# A nanobody against a Fido domain-containing protein from Burkholderiales

Target sequence: MNLFCVEPDALLLLHEESLGEQGANSGPCDDALLEAALSHPLHLAVARPVDIADVAAAYACGILRYRPFAVGNERVALLAMGLFLYLNDWRLEAPPQEAADVIWQTSAAILDEPGLANWVRSYL

Starting nanobody: QVQLQESGGGLVQAGGSLRLSCAASGNVSSIWEMGWYRQAPGKEREFVAGITRRYPEYADSVKGRFTISRDNAKNTVYLQMNSLKPEDTAVYYCAAFIRGVIEAYWGQGTQVTVSS

The two are predicted to dock like this:
Amino acid sequence: MNLFCVEPDALLLLHEESLGEQGANSGPCDDALLEAALSHPLHLAVARPVDIADVAAAYACGILRYRPFAVGNERVALLAMGLFLYLNDWRLEAPPQEAADVIWQTSAAILDEPGLANWVRSYL
Amino acid sequence: QVQLQESGGGLVQAGGSLRLSCAASGNVSSIWEMGWYRQAPGKEREFVAGITRRYPEYADSVKGRFTISRDNAKNTVYLQMNSLKPEDTAVYYCAAFIRGVIEAYWGQGTQVTVSS
């Protein structure tokens, strides 16, 4: 079964809707860096066999590596990971604070991409 | 339902150049990204370069030496490979990714051999 990918426009819309509820506007986005970030999971998936958790983690890590937004890249990384899982009929059943913590650990290079994938896998 | 036709591989001395081409046909409007991957004997396939509508991306090992470009009128991508090294020896595969899904169509591969 083929996996559905996260497209830039869908992620941007989700991010803007989330910020609008808090009375904030999205900051500037570098479209080229966003495209590069969202291509990372594609490059991973065709190079070797991967499961859905590997791809979900790659979405988060792509955003954290390329940082296409001036602020809030950790939030976008979590949104990208969650959106990917949702599009593929999975739901991340993790406590929200725990999910935020693992994204922060990944952003700080305390947790690597395989480690984030293992964490996602544990909650599927 | 995308077909990919590769060309341009061959034998070249270290320091030399080659240009690979990959022409896409069929349902080309469904293509999100086209790119090049390579596989040396006994190694895993690895990303070399990719291009979407706007952004080329390169593996660290080829940055500054390889250039990917796209001719939209011909639905063709090119990989200009300069300053070639023996470690660039591999079968090079063209890939096309379909919009909306994580699925790739592959070319047949073309051998690039760089002699020292």

The site spans the target's N-terminal loop, Asn2 to Glu7, and a helical surface running from acidic Asp31 and Glu35 to Leu42, His43 and Val46, with Tyr66 nearby. All structures and binding effects here are computed predictions, and none is an experimental result.

Nanobody numbering is sequential along the chain. Every swap is in the nanobody, and each trial is compared with the parent, the best design so far.

## The CDRs along the helical surface

Trial 1 combines p.Trp32Phe, p.Arg54His, p.Tyr55His and p.Arg99Asn. Trp32 lies against target Pro8 and Leu42, Arg54 forms a salt bridge with target Asp31, Tyr55 covers target Ala32 and Ala36, and Arg99 grazes target Glu7. The set is predicted to stabilize the complex greatly and becomes the parent.

Phe32 now also meets target Glu35, Leu38 and Ser39. His54 rests on target Asp31, Ala32 and Glu35, hydrogen-bonding to Glu35 through side chain and backbone. His55 keeps the alanine contacts, and Asn99 brushes target Cys5 and Glu7. A closer fit may outweigh the loss of the salt bridges from binder positions 53 and 54, though no single swap can take the credit.

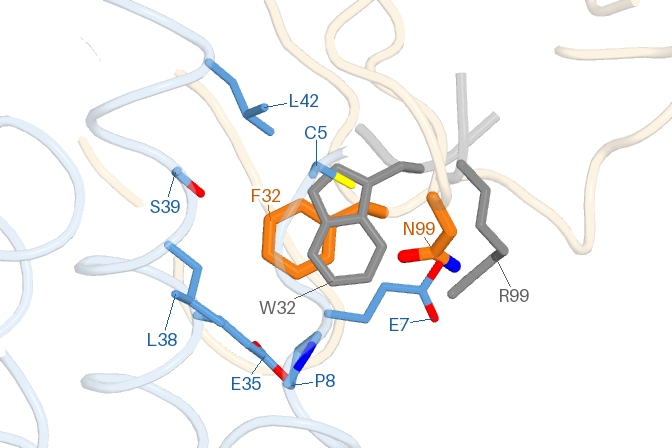
Swaps p.Trp32Phe and p.Arg99Asn near target Glu7, Pro8 and Leu42, with old side chains gray, new ones orange and target residues blue. Each close-up shows one of several predicted models, with close polar atoms joined by dashes; the text counts only contacts that most of the models share.

Trial 2 makes p.Phe32Trp, p.Thr52Asn, p.Phe97Val and p.Ile102Phe. Phe32 sits between target Pro8 and the helix, and Thr52 hydrogen-bonds to target Glu35. Phe97 covers target Leu42, His43 and Val46, while Ile102 touches target Leu3, Cys5 and Leu42. Predicted binding is severely impaired. Trp32 retains only target Leu42, Val97 loses target His43, and Asn52 keeps the hydrogen bond. Phe102 reaches target Tyr59 and Phe84 but drops the backbone bond to Leu3. The extra reach apparently cannot repay these losses.

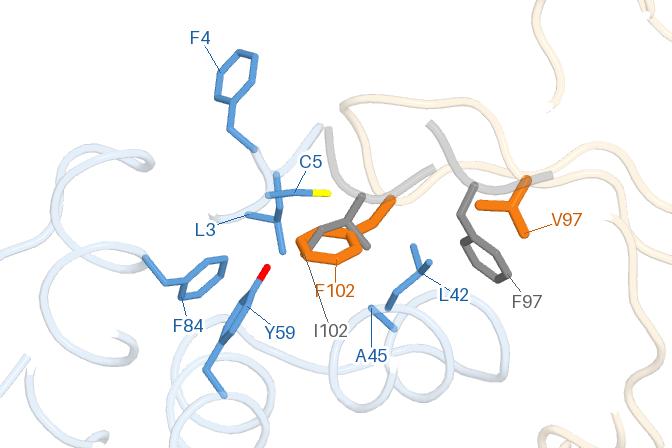
Swaps p.Ile102Phe and p.Phe97Val with target Leu3, Leu42, Tyr59 and Phe84.

## CDR3 and the N-terminal loop

Trial 3 introduces p.Gly100Lys, p.Val101Leu, p.Ile102Phe and p.Ala104Val. Gly100 and Ile102 pair backbone to backbone with target Cys5 and Leu3, Val101 leans on target Phe4, and Ala104 skims target Val46. Predicted binding is essentially unchanged, so the parent stays. Both backbone pairings survive, Lys100 lies along target Glu7, and Phe102 extends to target Pro41, Ala45, Val55 and Tyr59. This stretch seems to accept larger side chains without profiting from them.

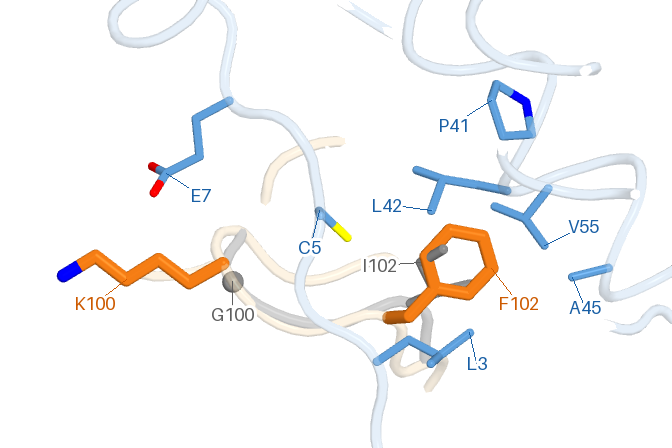
Swaps p.Ile102Phe and p.Gly100Lys beside target Leu3, Cys5, Glu7 and Leu42.

## CDR1 and the surrounding loops

Trial 4 is p.Met34Thr, at a position with no stable target contact. The swap is predicted to leave the complex about as stable as before and is not kept. Thr34 also stays clear of the target, which may explain the tolerance, although Phe97 loses its contact with target His43.

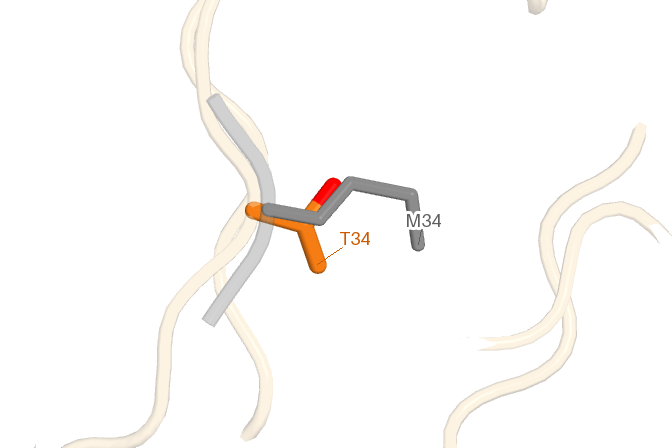
Swap p.Met34Thr, with no target residue close enough to draw.

Trial 5 joins p.Phe32Trp, p.Thr52Ile, p.Glu57Ser and p.Phe97His. Both phenylalanines touch target Leu42, while Thr52 and Glu57 hydrogen-bond to target Glu35 and Tyr66, respectively. Together the swaps are predicted to destabilize the complex sharply. No reliable pose emerges. Isoleucine cannot supply threonine's hydroxyl and histidine is more polar than phenylalanine, but the cause is not isolated.

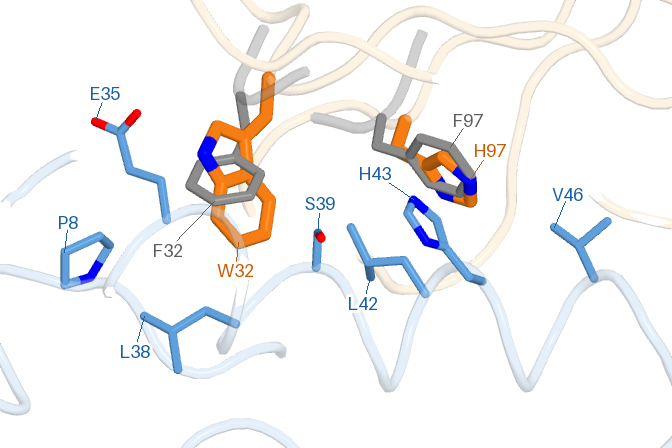
Swaps p.Phe32Trp and p.Phe97His with target Pro8, Leu42, His43 and Val46.

Trial 6 tests p.Glu33Thr alone. Glu33 lies against target His43 and hydrogen-bonds to it. This swap is predicted to impair binding heavily. Thr33 only skims target Ser39, Leu42 and His43, and Thr52 loses its bond to target Glu35. Binder Tyr37 picks up a hydrogen bond to target His43, yet threonine is probably too short to do the glutamate's job.

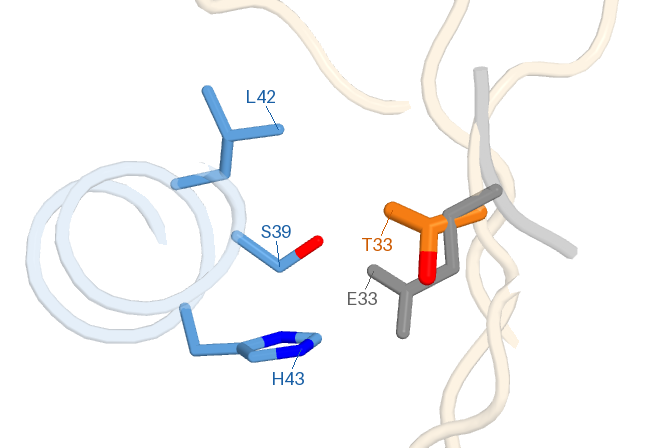
Swap p.Glu33Thr facing target Ser39, Leu42 and His43.

## CDR3 with its neighbors

Trial 7 brings p.Glu57Trp, p.Phe97His, p.Gly100Leu and p.Val101Met. Glu57 bonds to target Tyr66, Phe97 covers the patch around target Leu42, and Gly100 and Val101 follow target Phe4, Cys5 and Glu7. A large destabilization is predicted, and the nanobody cannot be placed with confidence. Since trial 3 tolerates larger residues at 100 and 101, suspicion falls more on positions 57 and 97.

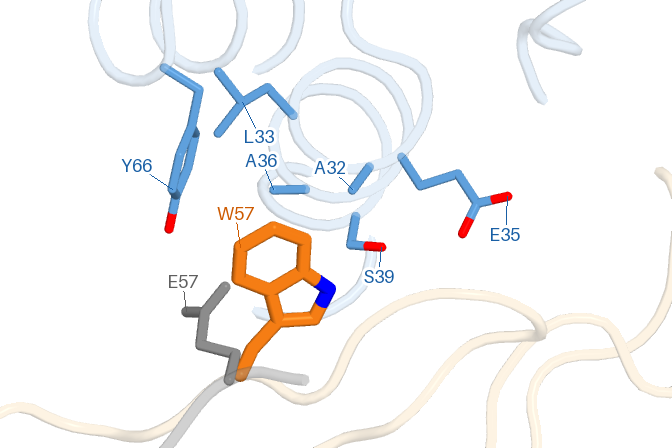
Swap p.Glu57Trp near target Glu35, Ala36 and Tyr66.

In trial 8 the swaps are p.Glu33Pro, p.Phe97Leu, p.Ile102Leu and p.Ala104Leu. Glu33 bonds to target His43, Phe97 and Ile102 share target Leu42, and Ala104 just reaches target Val46. The combination is predicted to impair binding drastically, leaving no dependable pose. Proline removes the carboxylate and constrains the backbone, so position 33 is a plausible contributor, as trial 6 suggests.

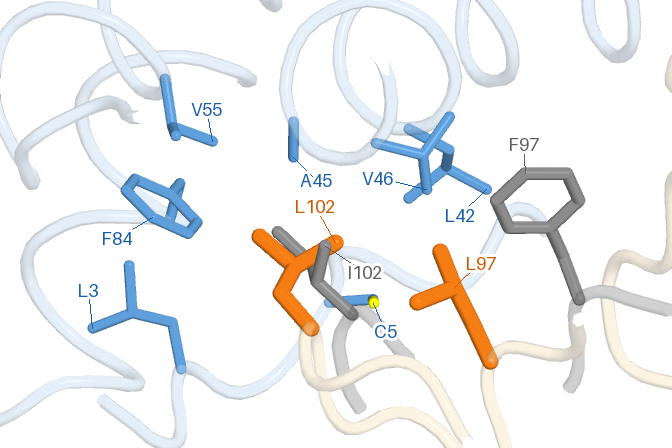
Swaps p.Ile102Leu and p.Phe97Leu with target Leu3, Leu42 and Val46.

Trial 9 groups p.Arg53Ser, p.Phe97Leu, p.Asn99Tyr and p.Ile102Leu. Arg53 grazes target Glu35, Asn99 grazes target Cys5 and Glu7, and Phe97 and Ile102 flank target Leu42. The complex is predicted to be far less stable. Ser53 and Tyr99 make no lasting contact, and Leu97 holds only target Val46. Leu102 keeps the old contacts and adds target Ala45, but Phe32 loses target Pro8 and Ser39. Thinner coverage of the helix may be part of the cost.

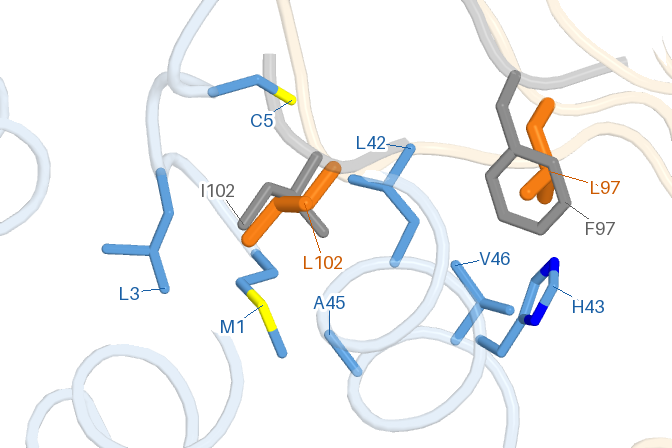
Swaps p.Ile102Leu and p.Phe97Leu beside target Leu3, Leu42, His43 and Val46.

## The edges of CDR2 and CDR3

Trial 10 consists of p.His55Tyr, p.Pro56Lys, p.Asn99Arg and p.Glu103Pro. His55 covers target Ala32 and Ala36, Asn99 brushes the target's N-terminal loop, and Pro56 and Glu103 have no steady partners. These swaps are predicted to impair binding. Tyr55 and Arg99 touch what their predecessors did, Lys56 touches nothing, and Pro103 meets target Asn2. Glu57 loses its bond to target Tyr66, perhaps because the residues just before it reshape CDR2.

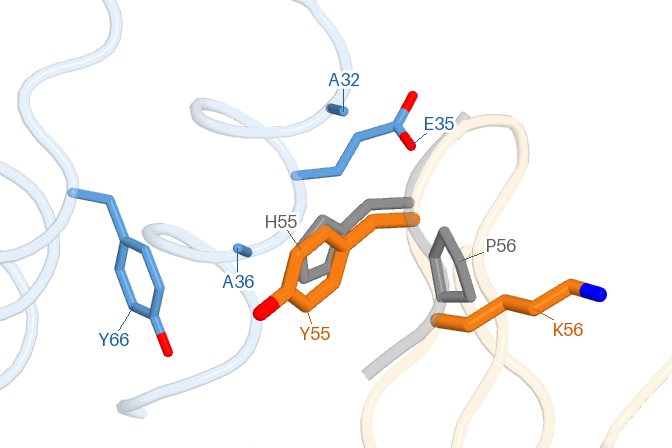
Swaps p.His55Tyr and p.Pro56Lys near target Ala32, Ala36 and Tyr66.

Trial 11 makes only p.Asn99Ala, where the asparagine has glancing contact with target Cys5 and Glu7. The swap is predicted to destabilize the complex severely, and no trustworthy pose is found. Such light contacts do not explain the loss; asparagine may help set the shape of CDR3.

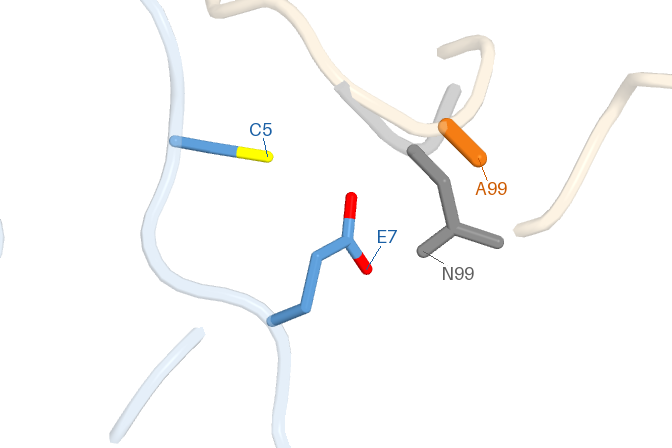
Swap p.Asn99Ala next to target Cys5 and Glu7.

Trial 12 applies p.Thr52Ser, p.Phe97His, p.Gly100Ser and p.Ile102Val. Thr52 bonds to target Glu35, Phe97 lies over target Leu42, His43 and Val46, and Gly100 and Ile102 pair with the target loop's backbone. Predicted binding is greatly impaired, with the pose left uncertain. All three designs carrying His97 end this way, hinting that a polar ring suits this largely hydrophobic patch poorly, though it is never tested alone.

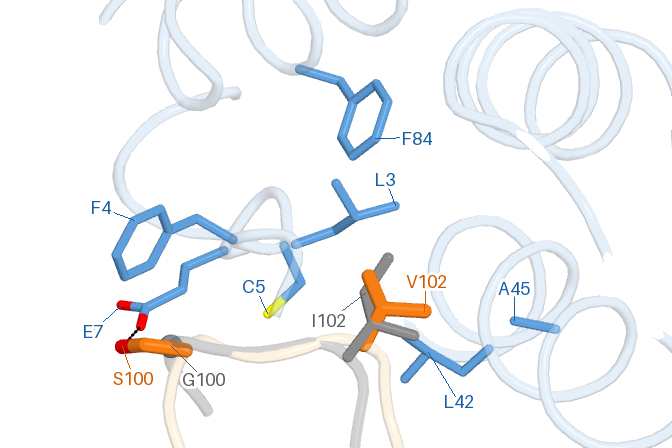
Swaps p.Ile102Val and p.Gly100Ser along target Leu3, Phe4, Cys5 and Glu7.

Trial 13 alters CDR3 with p.Phe97Leu, p.Asn99Asp, p.Val101Pro and p.Ile102Lys. Phe97 lies on the target helix, while the other three run along target Leu3 to Glu7. The set is predicted to destabilize the complex, and the pose shifts. Leu97 loses target His43, Asp99 loses contact, Pro101 moves to target Leu42, and Lys102 turns to target Asn2 without the backbone bond to Leu3. A charge probably fits badly in isoleucine's nonpolar niche, and proline may distort the paired strand.

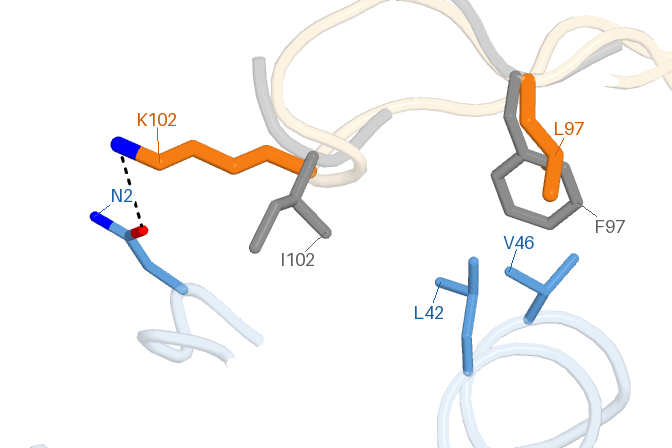
Swaps p.Ile102Lys and p.Phe97Leu with target Asn2, Leu42 and Val46, the old binder overlaid on the new pose.

## Around target Glu35 and Glu7

Trial 14 is p.Thr52Asp, replacing a residue that touches and hydrogen-bonds to target Glu35. It is predicted to impair binding profoundly, and no convincing pose remains. A carboxylate in place of a hydrogen-bond donor would likely repel the target's glutamate.

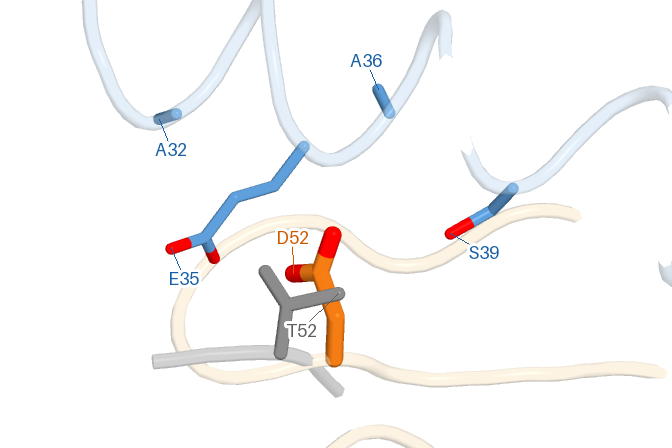
Swap p.Thr52Asp facing target Glu35 and Ser39.

Trial 15 returns to the light contact between Asn99 and target Cys5 and Glu7 with p.Asn99Ser. Here the prediction is a strongly destabilized complex. Ser99 brushes the same residues, and Glu33 even gains a hydrogen bond to target Ser39, so the contacts offer no explanation. With trial 11, this suggests a need for asparagine that a small polar residue cannot meet.

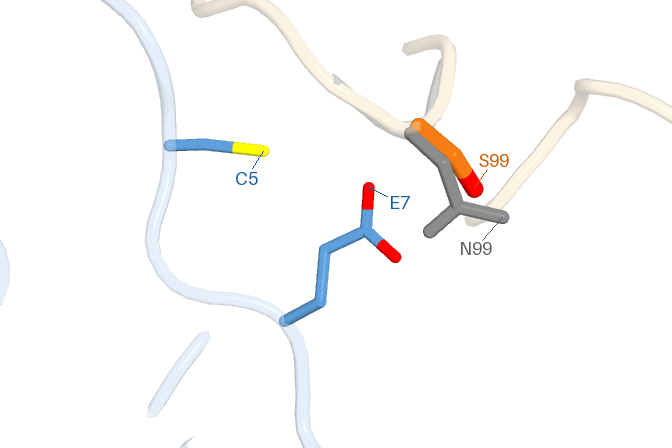
Swap p.Asn99Ser beside target Cys5 and Glu7.

Trial 16 combines p.Met34Thr, p.Arg53Lys, p.His55Tyr and p.Asn99Ser. Met34 is clear of the target, Arg53 skims target Glu35, His55 covers target Ala32 and Ala36, and Asn99 skims target Cys5 and Glu7. The group is predicted to impair binding, though less than p.Asn99Ser alone. Tyr55 adds target Tyr66, while His54 loses target Asp31 and Phe97 loses target His43. Ser99 is a likely burden, which the other swaps may partly offset.

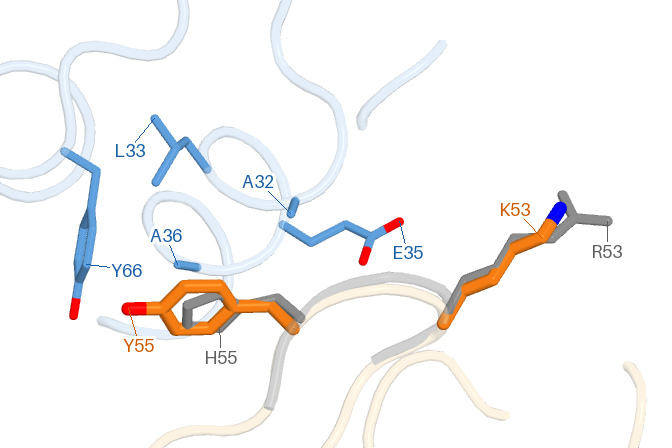
Swaps p.His55Tyr and p.Arg53Lys with target Glu35, Ala36 and Tyr66.

## The tip of CDR2

Trial 17 makes p.His54Tyr. His54 nestles against target Asp31, Ala32 and Glu35 and hydrogen-bonds to Glu35. The swap is predicted to destabilize the complex greatly, and the model settles on no firm pose. Tyrosine's longer ring probably cannot reproduce the imidazole's bonding geometry.

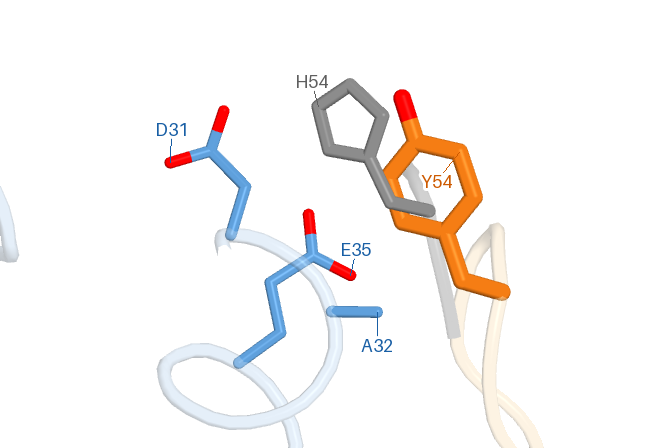
Swap p.His54Tyr at target Asp31, Ala32 and Glu35.

Trial 18 makes p.His55Ile, where the histidine rests on target Ala32 and Ala36. A steep loss of binding is predicted, again without a reliable pose. Histidine and tyrosine both cover these alanines, so a flat ring may fit where a branched side chain does not.

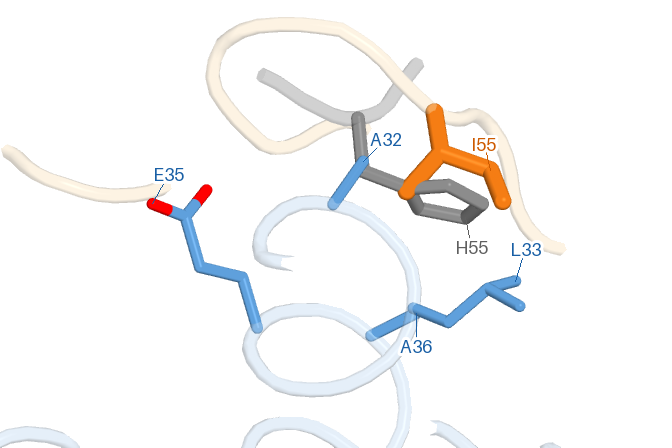
Swap p.His55Ile over target Ala32 and Ala36.

Trial 19 makes p.Pro56Ile, at a position with no persistent target contact. This swap is predicted to improve binding and is carried forward. Ile56 has no steady contact either, but Glu33 regains its hydrogen bond to target Ser39. That bond also appears in designs that fare worse, so it cannot explain the gain alone. Removing proline may let CDR2 settle better, although the design with Lys56 and other swaps shows no benefit.

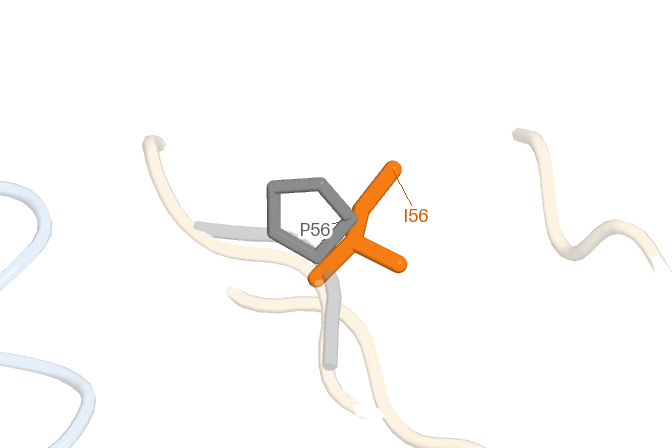
Swap p.Pro56Ile, with no target residue near enough to show.

## The assembled interface

The best design carries p.Trp32Phe, p.Arg54His, p.Tyr55His, p.Pro56Ile and p.Arg99Asn. It has a confidently modeled interface and is predicted to bind far better than the start.

Final nanobody: QVQLQESGGGLVQAGGSLRLSCAASGNVSSIFEMGWYRQAPGKEREFVAGITRHHIEYADSVKGRFTISRDNAKNTVYLQMNSLKPEDTAVYYCAAFINGVIEAYWGQGTQVTVSS

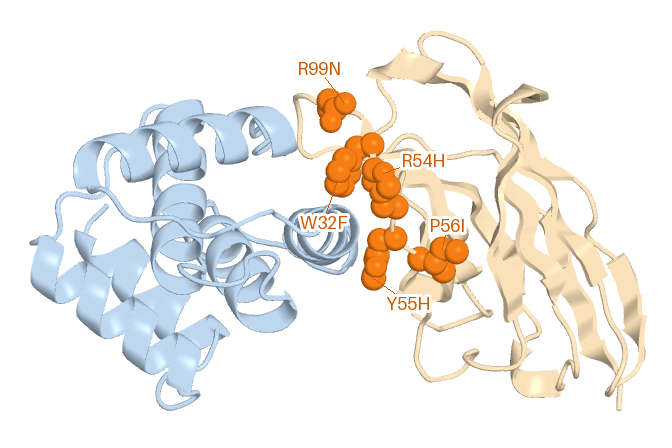
The final complex, with the target pale blue, the binder pale orange and side chains that differ from the start as orange spheres.

At the acidic end of the helical surface, the predictions favor hydrogen-bond donors for target Glu35, namely Thr52 and His54, with the flat ring of His55 over target Ala32 and Ala36. Glu57 supplies a bond to target Tyr66, and isoleucine is preferred to proline at 56.

Farther along, they favor the long carboxylate of Glu33 for target Ser39 and His43. Phe32 and Phe97 cover the surface around target Leu42, although their value is seen only in combined swaps. Framework Tyr37, Phe47 and Trp106 complete the cover of target His43 and Val46.

Along the target's N-terminal loop, they favor Asn99, intact backbone pairing from binder positions 100 and 102, and a hydrophobic side chain at 102.

The clearest things to avoid, each predicted to be costly on its own, are threonine at 33, aspartate at 52, tyrosine at 54, isoleucine at 55, and alanine or serine at 99.